User: How does an antibody grip a site made largely of proline-rich loops, with few large hydrophobic side chains and a patch of mixed charge? The target is a DUF2635 domain-containing protein from Sphingomonas.

Target sequence: MSDRRFIKPAPGLSVHDPETGRPLVPQGRGVAWNSWWQRRWNDRDVIATTEAEIAAAEKAAEKAAAKAATKPAEGSTEQ

Starting antibody Fv, numbered sequentially along each chain: VH: EVQLQQSGAELVKPGASVKLSCTASGFSITDLIVHWVKQRPEKGLEWIGRIIIRKGDIKYDPKFQDKATITADTSSNTAYLQLSSLTSEDTAVYYCAGLDFSYTAYWGQGTTLTVSS VL: DIQMTQSPASLSASVGETVTITCRASGNIYGYLAWYQQKQGKSPQLLVYNAFNLADGVPSRFSGSGSGTQYSLKINSLQPEDFGSYYCQHALYIPWTFGGGTKLEIK

Predicted complex (target, then binder):
């Protein structure tokens, strides 16, 4: 689609994603631009991002998920 | 330079009301989402509510719906938290916090409220 | 409402050690998680937003991770200035809720 834009929620807000039926992920995604997304933009509910920033955030989340399989805080926990 | 300045400590009697203030300097509060947070001694943090000032959109935790009133006055660059029908359970430190479009977070220094007969 | 379960409640560690604090949400929060540090007698300060992003001025020895309902804050090579309390907080649904906090004591 020729009018694809990369957007994320403005800081401190969450935005419904009508294509997924869930909250728009905080790192954002590429969307086919339409009147619904134009309204979110006009209301400042979303801000611009880039495909590279989204990919970097998703790569960081994958790396973090692999690390999270390791048990946290075992050697120094109190209570 | 850029900060949120909260009003001074309050000592009040049960049943009274109090209005706490949070004034921005170095920027306009219109650009912020302002949150109010309660902290009692040896307790964690409790979110009271927030105002999206550019929209006039106010939301509360239901627990505080009948206790707290959040307002803002853009001409004085100040957000307010009013607490009504005060009891000893309202004794706490109250923080205002602002978040801008760049994820820069601003915290006030806190206001200590003491409710004592 | 989403409840945040934070562990451990307290933690003692030496300068130079690495520690991890965890939070579990009672439902999917889709990465809408923040971490705060509060030093004794001071206001809380934002460390991490949206699970992974360091706030401006936060040292790179801090890192956030997680997805879905499970999130962690890792502090590599603890420094004396890192002692204090740490809180997670979800920022998806109203009301926003905080974890119970972790008091980090440095030996």
């Amino acid at each position: 689609m020729s009018d694809r834009r990369f957007i994320k929620p403005a800081p401190g807000l969450s935005v419904h994603d009508p294509e997924t039926g869930r909250p728009l992920v905080p790192q954002g995604r590429g969307v086919a631009w339409n009147s619904w997304w134009q309204r979110r933009w006009n209301d400042r509910d979303v801000i611009a991002t880039t495909e590279a920033e989204i990919a970097a955030a998703e790569k960081a989340a994958e790396k973090a998920a692999a690390k999270a399989a390791t048990k946290p805080a075992e050697g120094s926990t109190e209570q | 330079e850029v900060q949120l300045q909260q009003s001074g400590a309050e000592l009040v009697k049960p049943g009274a009301s109090v209005k706490l203030s949070c004034t921005a300097s170095g920027f306009s509060i219109t650009d912020l989402i302002v949150h109010w947070v309660k902290q009692r001694p040896e307790k964690g943090l409790e979110w009271i509510g927030r105002i999206i000032i550019r929209k006039g959109d106010i939301k509360y935790d239901p627990k505080f719906q009948d206790k707290a009133t959040i307002t803002a006055d853009t001409s004085s660059n100040t957000a307010y938290l009013q607490l009504s029908s005060l009891t000893s359970e309202d004794t706490a430190v109250y923080y205002c916090a602002g978040l801008d479009f760049s994820y820069t977070a601003y915290w006030g220094q806190g206001t200590t409220l003491t409710v004592s007969s | 409402d989403i409840q945040m379960t934070q562990s451990p409640a307290s933690l003692s560690a030496s300068v130079g050690e690495t520690v991890t604090i965890t939070c579990r949400a009672s439902g999917n929060i889709y990465g809408y998680l923040a971490w705060y540090q509060q030093k004794q007698g001071k206001s809380p300060q934002l460390l991490v937003y949206n699970a992974f992003n360091l706030a401006d001025g936060v040292p790179s020895r801090f890192s956030g991770s997680g997805s879905g309902t499970q999130y962690s804050l890792k502090i590599n090579s603890l420094q004396p200035e890192d002692f204090g309390s740490y809180y997670c907080q979800h920022a998806l649904y109203i009301p926003w809720t905080f974890g119970g906090g972790t008091k980090l004591e440095i030996k």

Model: Such loops offer proline rings to lie against and backbone groups to hydrogen-bond with. All structures and outcomes here are computed, not measured. I mark antibody residues heavy or light, and the parent is the best design so far.

User: The first round swaps heavy Leu99 to Val, heavy Ser102 to Asn, light Tyr30 to Met and light Tyr32 to Phe. On the target, the heavy pair touches Pro11, the serine only faintly. Light Tyr30 meets Arg22 and Pro23, while light Tyr32 meets Ser14 and Pro26 and hydrogen-bonds to the Leu24 backbone. An upgrade?

Model: No, a large predicted downgrade, with no reliable placement on the target. Phenylalanine lacks tyrosine's hydrogen-bonding hydroxyl, but no single swap can be blamed.

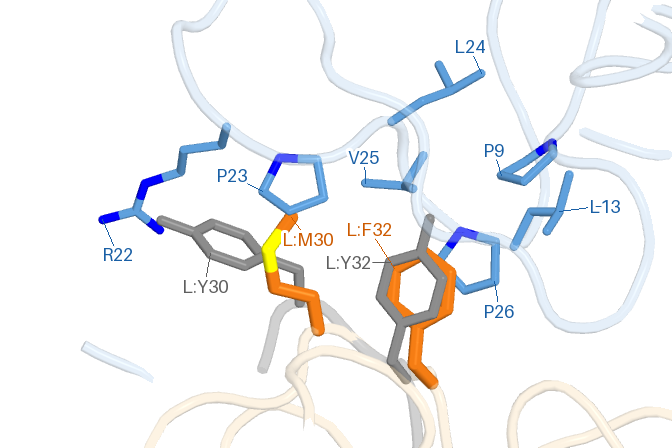
Light Tyr32 to Phe and Tyr30 to Met near target Arg22 through Pro26, with old side chains gray, new ones orange and target residues blue. Here and below, any dashes link polar atoms that lie close in one sampled model; some don't hold up in repeat predictions, and the text doesn't count them.

User: Heavy Tyr103 rests against target Pro11. With Tyr103 to Arg, is the complex more or less stable?

Model: Less stable, as modelled. Arginine finds no lasting contact, and heavy Leu99 loses Pro11 too. An aromatic face probably suits the proline ring better than a flexible, charged chain.

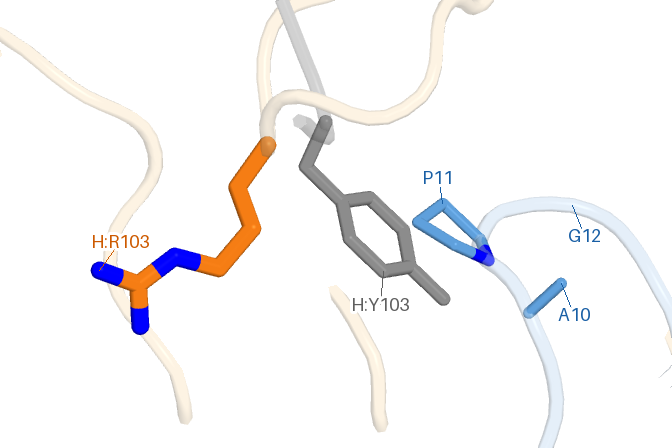
Heavy Tyr103 to Arg beside target Ala10, Pro11 and Gly12.

User: Light Trp96 touches target Gly12. Tag Trp96 to Leu: better, worse or tie?

Model: Better, by prediction, and it joins the parent. Leucine makes no steady target contact, and light Phe52 loses target Ala64, so the contacts don't explain the gain.

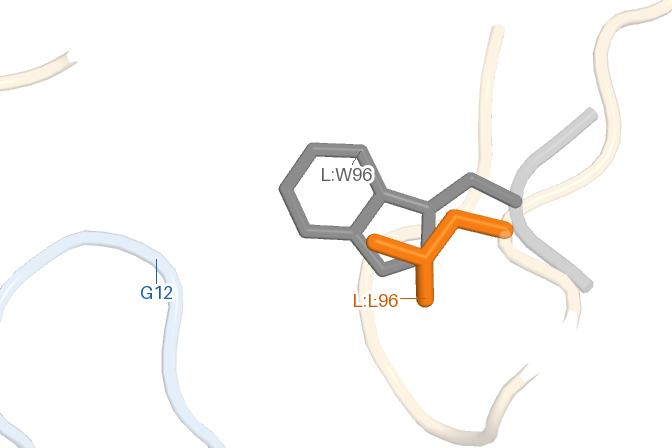
Light Trp96 to Leu near target Gly12.

User: Take heavy Arg54 to Val with light Tyr30 to Ile, Phe52 to Leu and Leu92 to Phe. Heavy Arg54 lies against target Arg44 and hydrogen-bonds to the backbone there and at Asp43. Light Tyr30 covers target Arg22 and Pro23, light Phe52 touches target Ala61, and light Leu92 touches target Pro23 while its backbone bonds to Ser14. Does this improve or spoil binding?

Model: It is predicted to spoil it badly, leaving no trustworthy pose. Four contact positions change together, so their effects can't be separated.

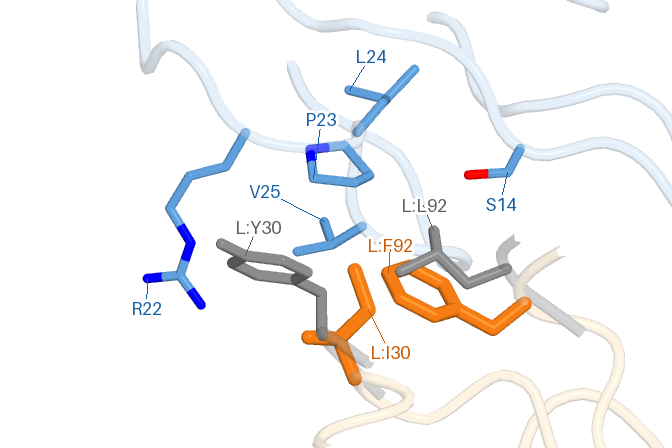
Light Tyr30 to Ile and Leu92 to Phe near target Ser14, Arg22 and Pro23.

User: Verdict on heavy Arg54 to Trp alone, at that same contact with target Asp43 and Arg44?

Model: Neutral in the prediction, so the parent stays. Tryptophan still meets Arg44 and bonds to the Asp43 backbone. Relief from two neighboring positive charges may offset the lost bond to the Arg44 backbone.

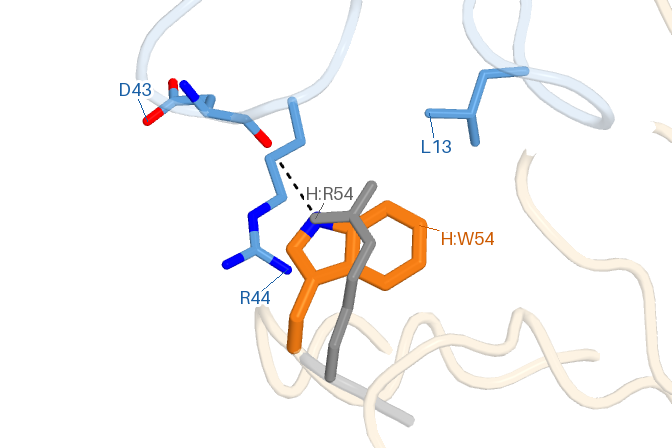
Heavy Arg54 to Trp with target Leu13, Asp43 and Arg44.

User: Now heavy Ser102 to Gly and Tyr103 to Arg, both at target Pro11, plus light Tyr30 to Lys, at target Arg22 and Pro23, and light Gly31 to Thr, which grazes target Pro26. Good idea or bad?

Model: Bad; predicted binding drops sharply, and no dependable pose emerges. Heavy Arg103 already hurts alone, and light Lys30 might repel target Arg22.

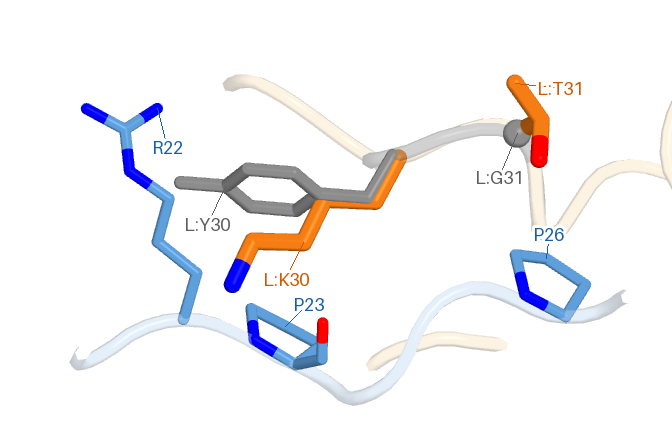
Light Tyr30 to Lys and Gly31 to Thr, overlaid near target Arg22, Pro23 and Pro26.

User: Suppose heavy Tyr103, on target Pro11, goes to Asn. Is that an upgrade?

Model: No, a steep computed downgrade, without a credible pose. A short polar amide probably cannot replace the broad surface that tyrosine offers proline.

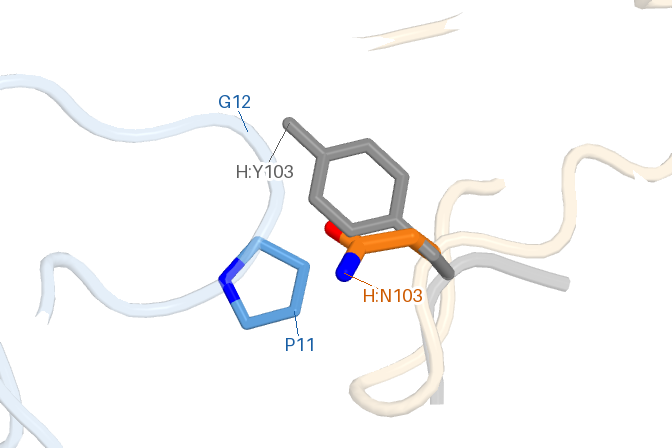
Heavy Tyr103 to Asn, overlaid beside target Pro11 and Gly12.

User: This round combines heavy Ile53 to Leu, Arg54 to Tyr, Phe101 to Ser and Tyr103 to Asn. In that order, the old residues touch nothing steadily, target Asp43 and Arg44, target Ala10 and Ile47, and target Pro11. More or less stable?

Model: Much less stable, as predicted, and the antibody sits elsewhere. Heavy Tyr54 meets target Ala55, Glu58 and Lys59, and heavy Asn103 hydrogen-bonds to target Thr50 and Glu53. Asn103 is very damaging alone, making it the main suspect.

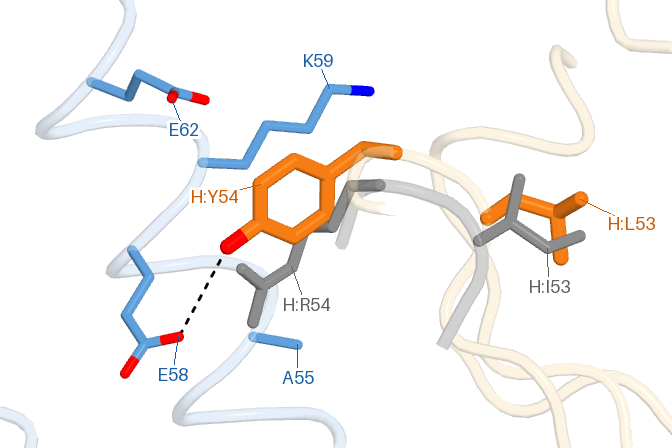
Heavy Arg54 to Tyr and Ile53 to Leu, overlaid near target Ala55, Glu58, Lys59 and Glu62.

User: Tag this set: heavy Ile53 to Leu, Arg54 to Trp and Phe101 to Ser, from those same starting contacts, with light Ala51 to Thr, where alanine has no steady contact.

Model: Better in the model, and all four enter the parent. Heavy Trp54 lies against target Arg44, heavy Ser101 merely brushes target Pro11, and the other two stay off the target. Trp54 alone is a tie, and the contacts don't reveal what supplies the gain.

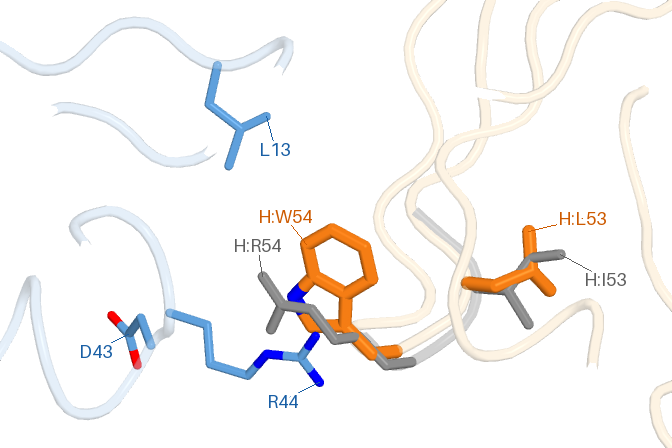
Heavy Arg54 to Trp and Ile53 to Leu with target Leu13, Asp43 and Arg44.

User: Light Gly31 only skims target Pro26. Does Gly31 to Leu improve or spoil binding?

Model: It is expected to improve it, and it is carried forward. Leucine settles against Pro26, plausibly adding nonpolar surface where glycine has no side chain. Farther away, light Pro8 and Lys74 gain contacts with target Thr77 and Thr70.

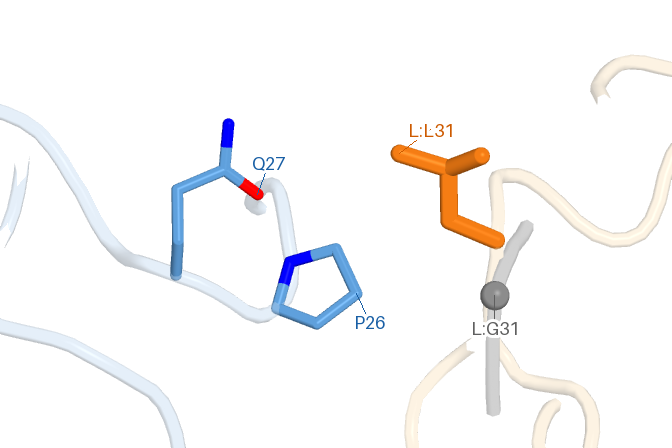
Light Gly31 to Leu beside target Pro26 and Gln27.

User: Heavy Ser102 is just within reach of target Pro11. Verdict on Ser102 to Arg?

Model: Strongly detrimental, by prediction. The pose changes and arginine holds no steady contact. Bulk or charge may be unwelcome here, although glycine also appears in a poorly faring set, so smallness guarantees nothing.

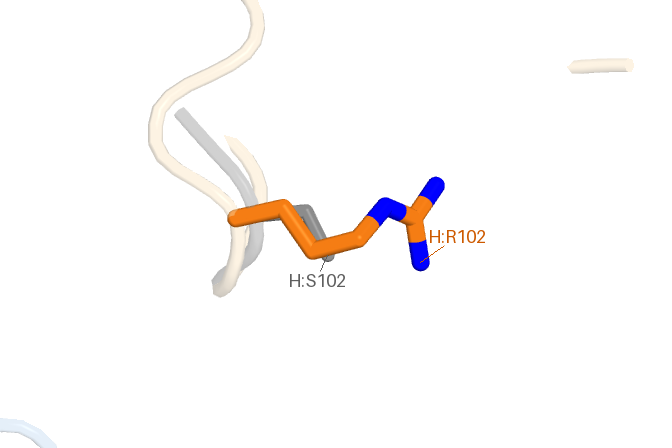
Heavy Ser102 to Arg, overlaid, with no target residue close enough to draw.

User: What about heavy Tyr103 to Lys with light Thr51 to Ala, Leu92 to Ala and Ile94 to Asp? The tyrosine touches target Pro11, the leucine target Ser14 and Pro23, and the other two nothing steadily. Good idea or bad?

Model: Bad; modelled binding falls, and the parent stands. Heavy Lys103 still reaches Pro11. Light Ala92 keeps the backbone bond to Ser14 but loses Pro23, and heavy Lys55 lets go of target Asp43. Reduced cover over the prolines may contribute, though no swap is isolated.

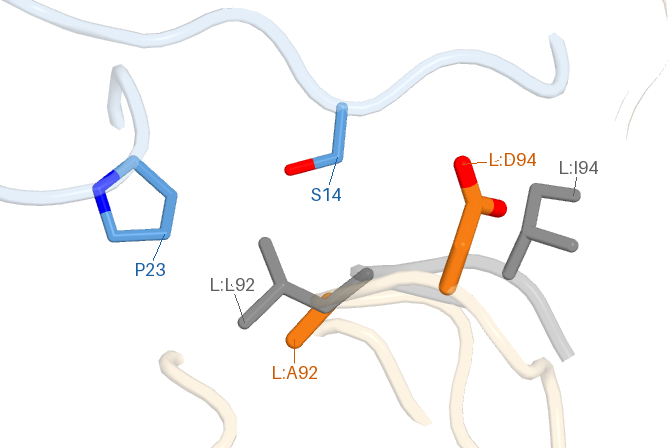
Light Leu92 to Ala and Ile94 to Asp near target Ser14 and Pro23.

User: Heavy Asp57 has no regular partner on the target. Would Asp57 to Glu be an upgrade?

Model: More of a wash, as computed, so it isn't kept. Glutamate preserves the charge and likewise finds no partner, which probably explains the tie despite a few contacts lost elsewhere.

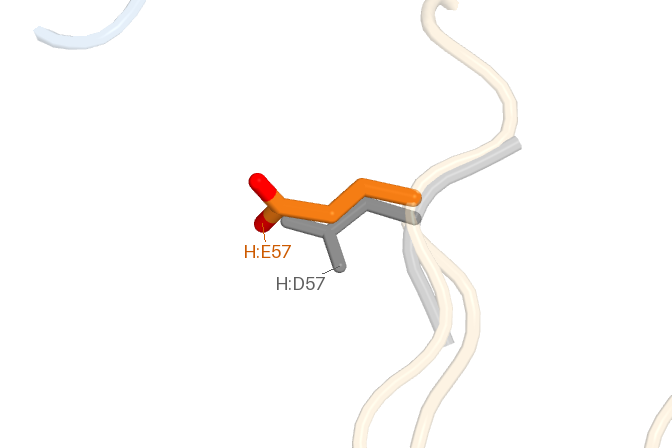
Heavy Asp57 to Glu, with no target residue close enough to draw.

User: Consider heavy Ile52 to Tyr, at target Leu13, with light Leu31 to Asp, at target Pro26, light Leu92 to Tyr, at target Ser14 and Pro23, and light Tyr93 to Arg, on the edge of Pro23. More or less stable?

Model: Far less stable in the prediction, with no convincing pose. Charge beside the prolines or crowding by the new rings could each be responsible.

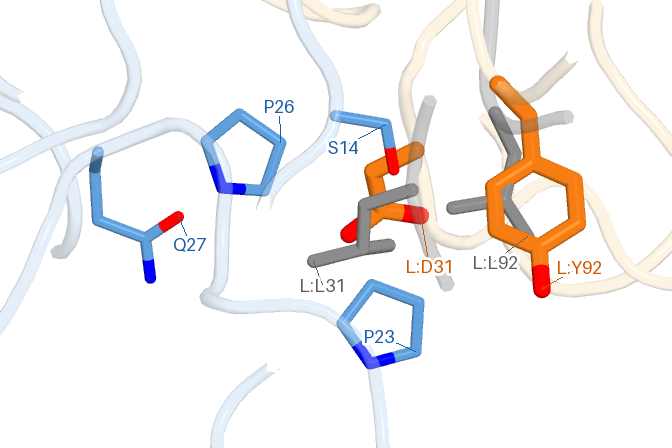
Light Leu92 to Tyr and Leu31 to Asp near target Ser14, Pro23, Pro26 and Gln27.

User: Light Tyr30 lies across target Arg22 and Pro23. Better, worse or tie for Tyr30 to Asn?

Model: Much worse, as modelled. Asparagine loses Arg22 and only grazes target Pro23 and Pro26. The broad ring probably matters, consistent with the poor sets containing Met, Ile or Lys here.

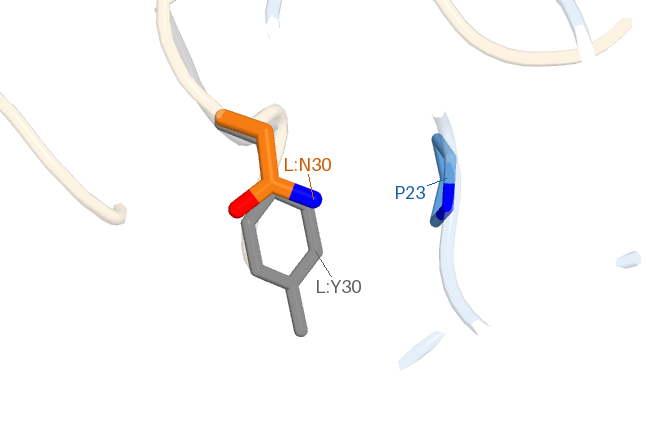
Light Tyr30 to Asn, overlaid near target Pro23.

User: Which design comes out best overall?

Model: The parent carrying heavy Leu53, Trp54 and Ser101 with light Leu31, Thr51 and Leu96. Its predicted binding is far better than the start's, and its modelled interface is confident.

Final sequences: VH: EVQLQQSGAELVKPGASVKLSCTASGFSITDLIVHWVKQRPEKGLEWIGRIILWKGDIKYDPKFQDKATITADTSSNTAYLQLSSLTSEDTAVYYCAGLDSSYTAYWGQGTTLTVSS VL: DIQMTQSPASLSASVGETVTITCRASGNIYLYLAWYQQKQGKSPQLLVYNTFNLADGVPSRFSGSGSGTQYSLKINSLQPEDFGSYYCQHALYIPLTFGGGTKLEIK

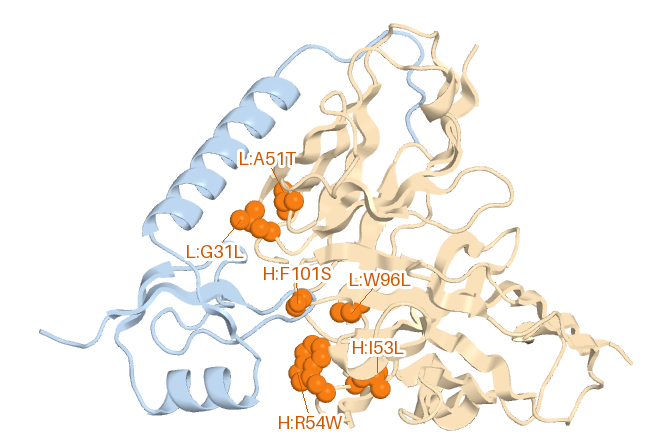
The whole final complex, with the target pale blue, the antibody pale orange and side chains that differ from the start as orange spheres.

User: So what does this target want from a binder?

Model: The predictions favor aromatic and nonpolar cover for its prolines: heavy Tyr103 and Leu99 at target Pro11, light Tyr30 and Leu92 at Pro23, and light Leu31 and Tyr32 at Pro26. Single swaps support Tyr103, Tyr30 and Leu31 most directly.

The modelled interface also uses heavy Ile33 and Ile52 against target Leu13, a hydrogen bond from light Tyr32 to the target Leu24 backbone, and a salt bridge from heavy Lys55 to target Asp45. Heavy position 54 takes Arg or Trp beside target Arg44, while light 96 does better with Leu than Trp. Light framework contacts with the target's probably flexible tail deserve less weight.

The predictions argue against trading heavy Tyr103 or light Tyr30 for small polar or charged side chains, and against arginine at heavy 102.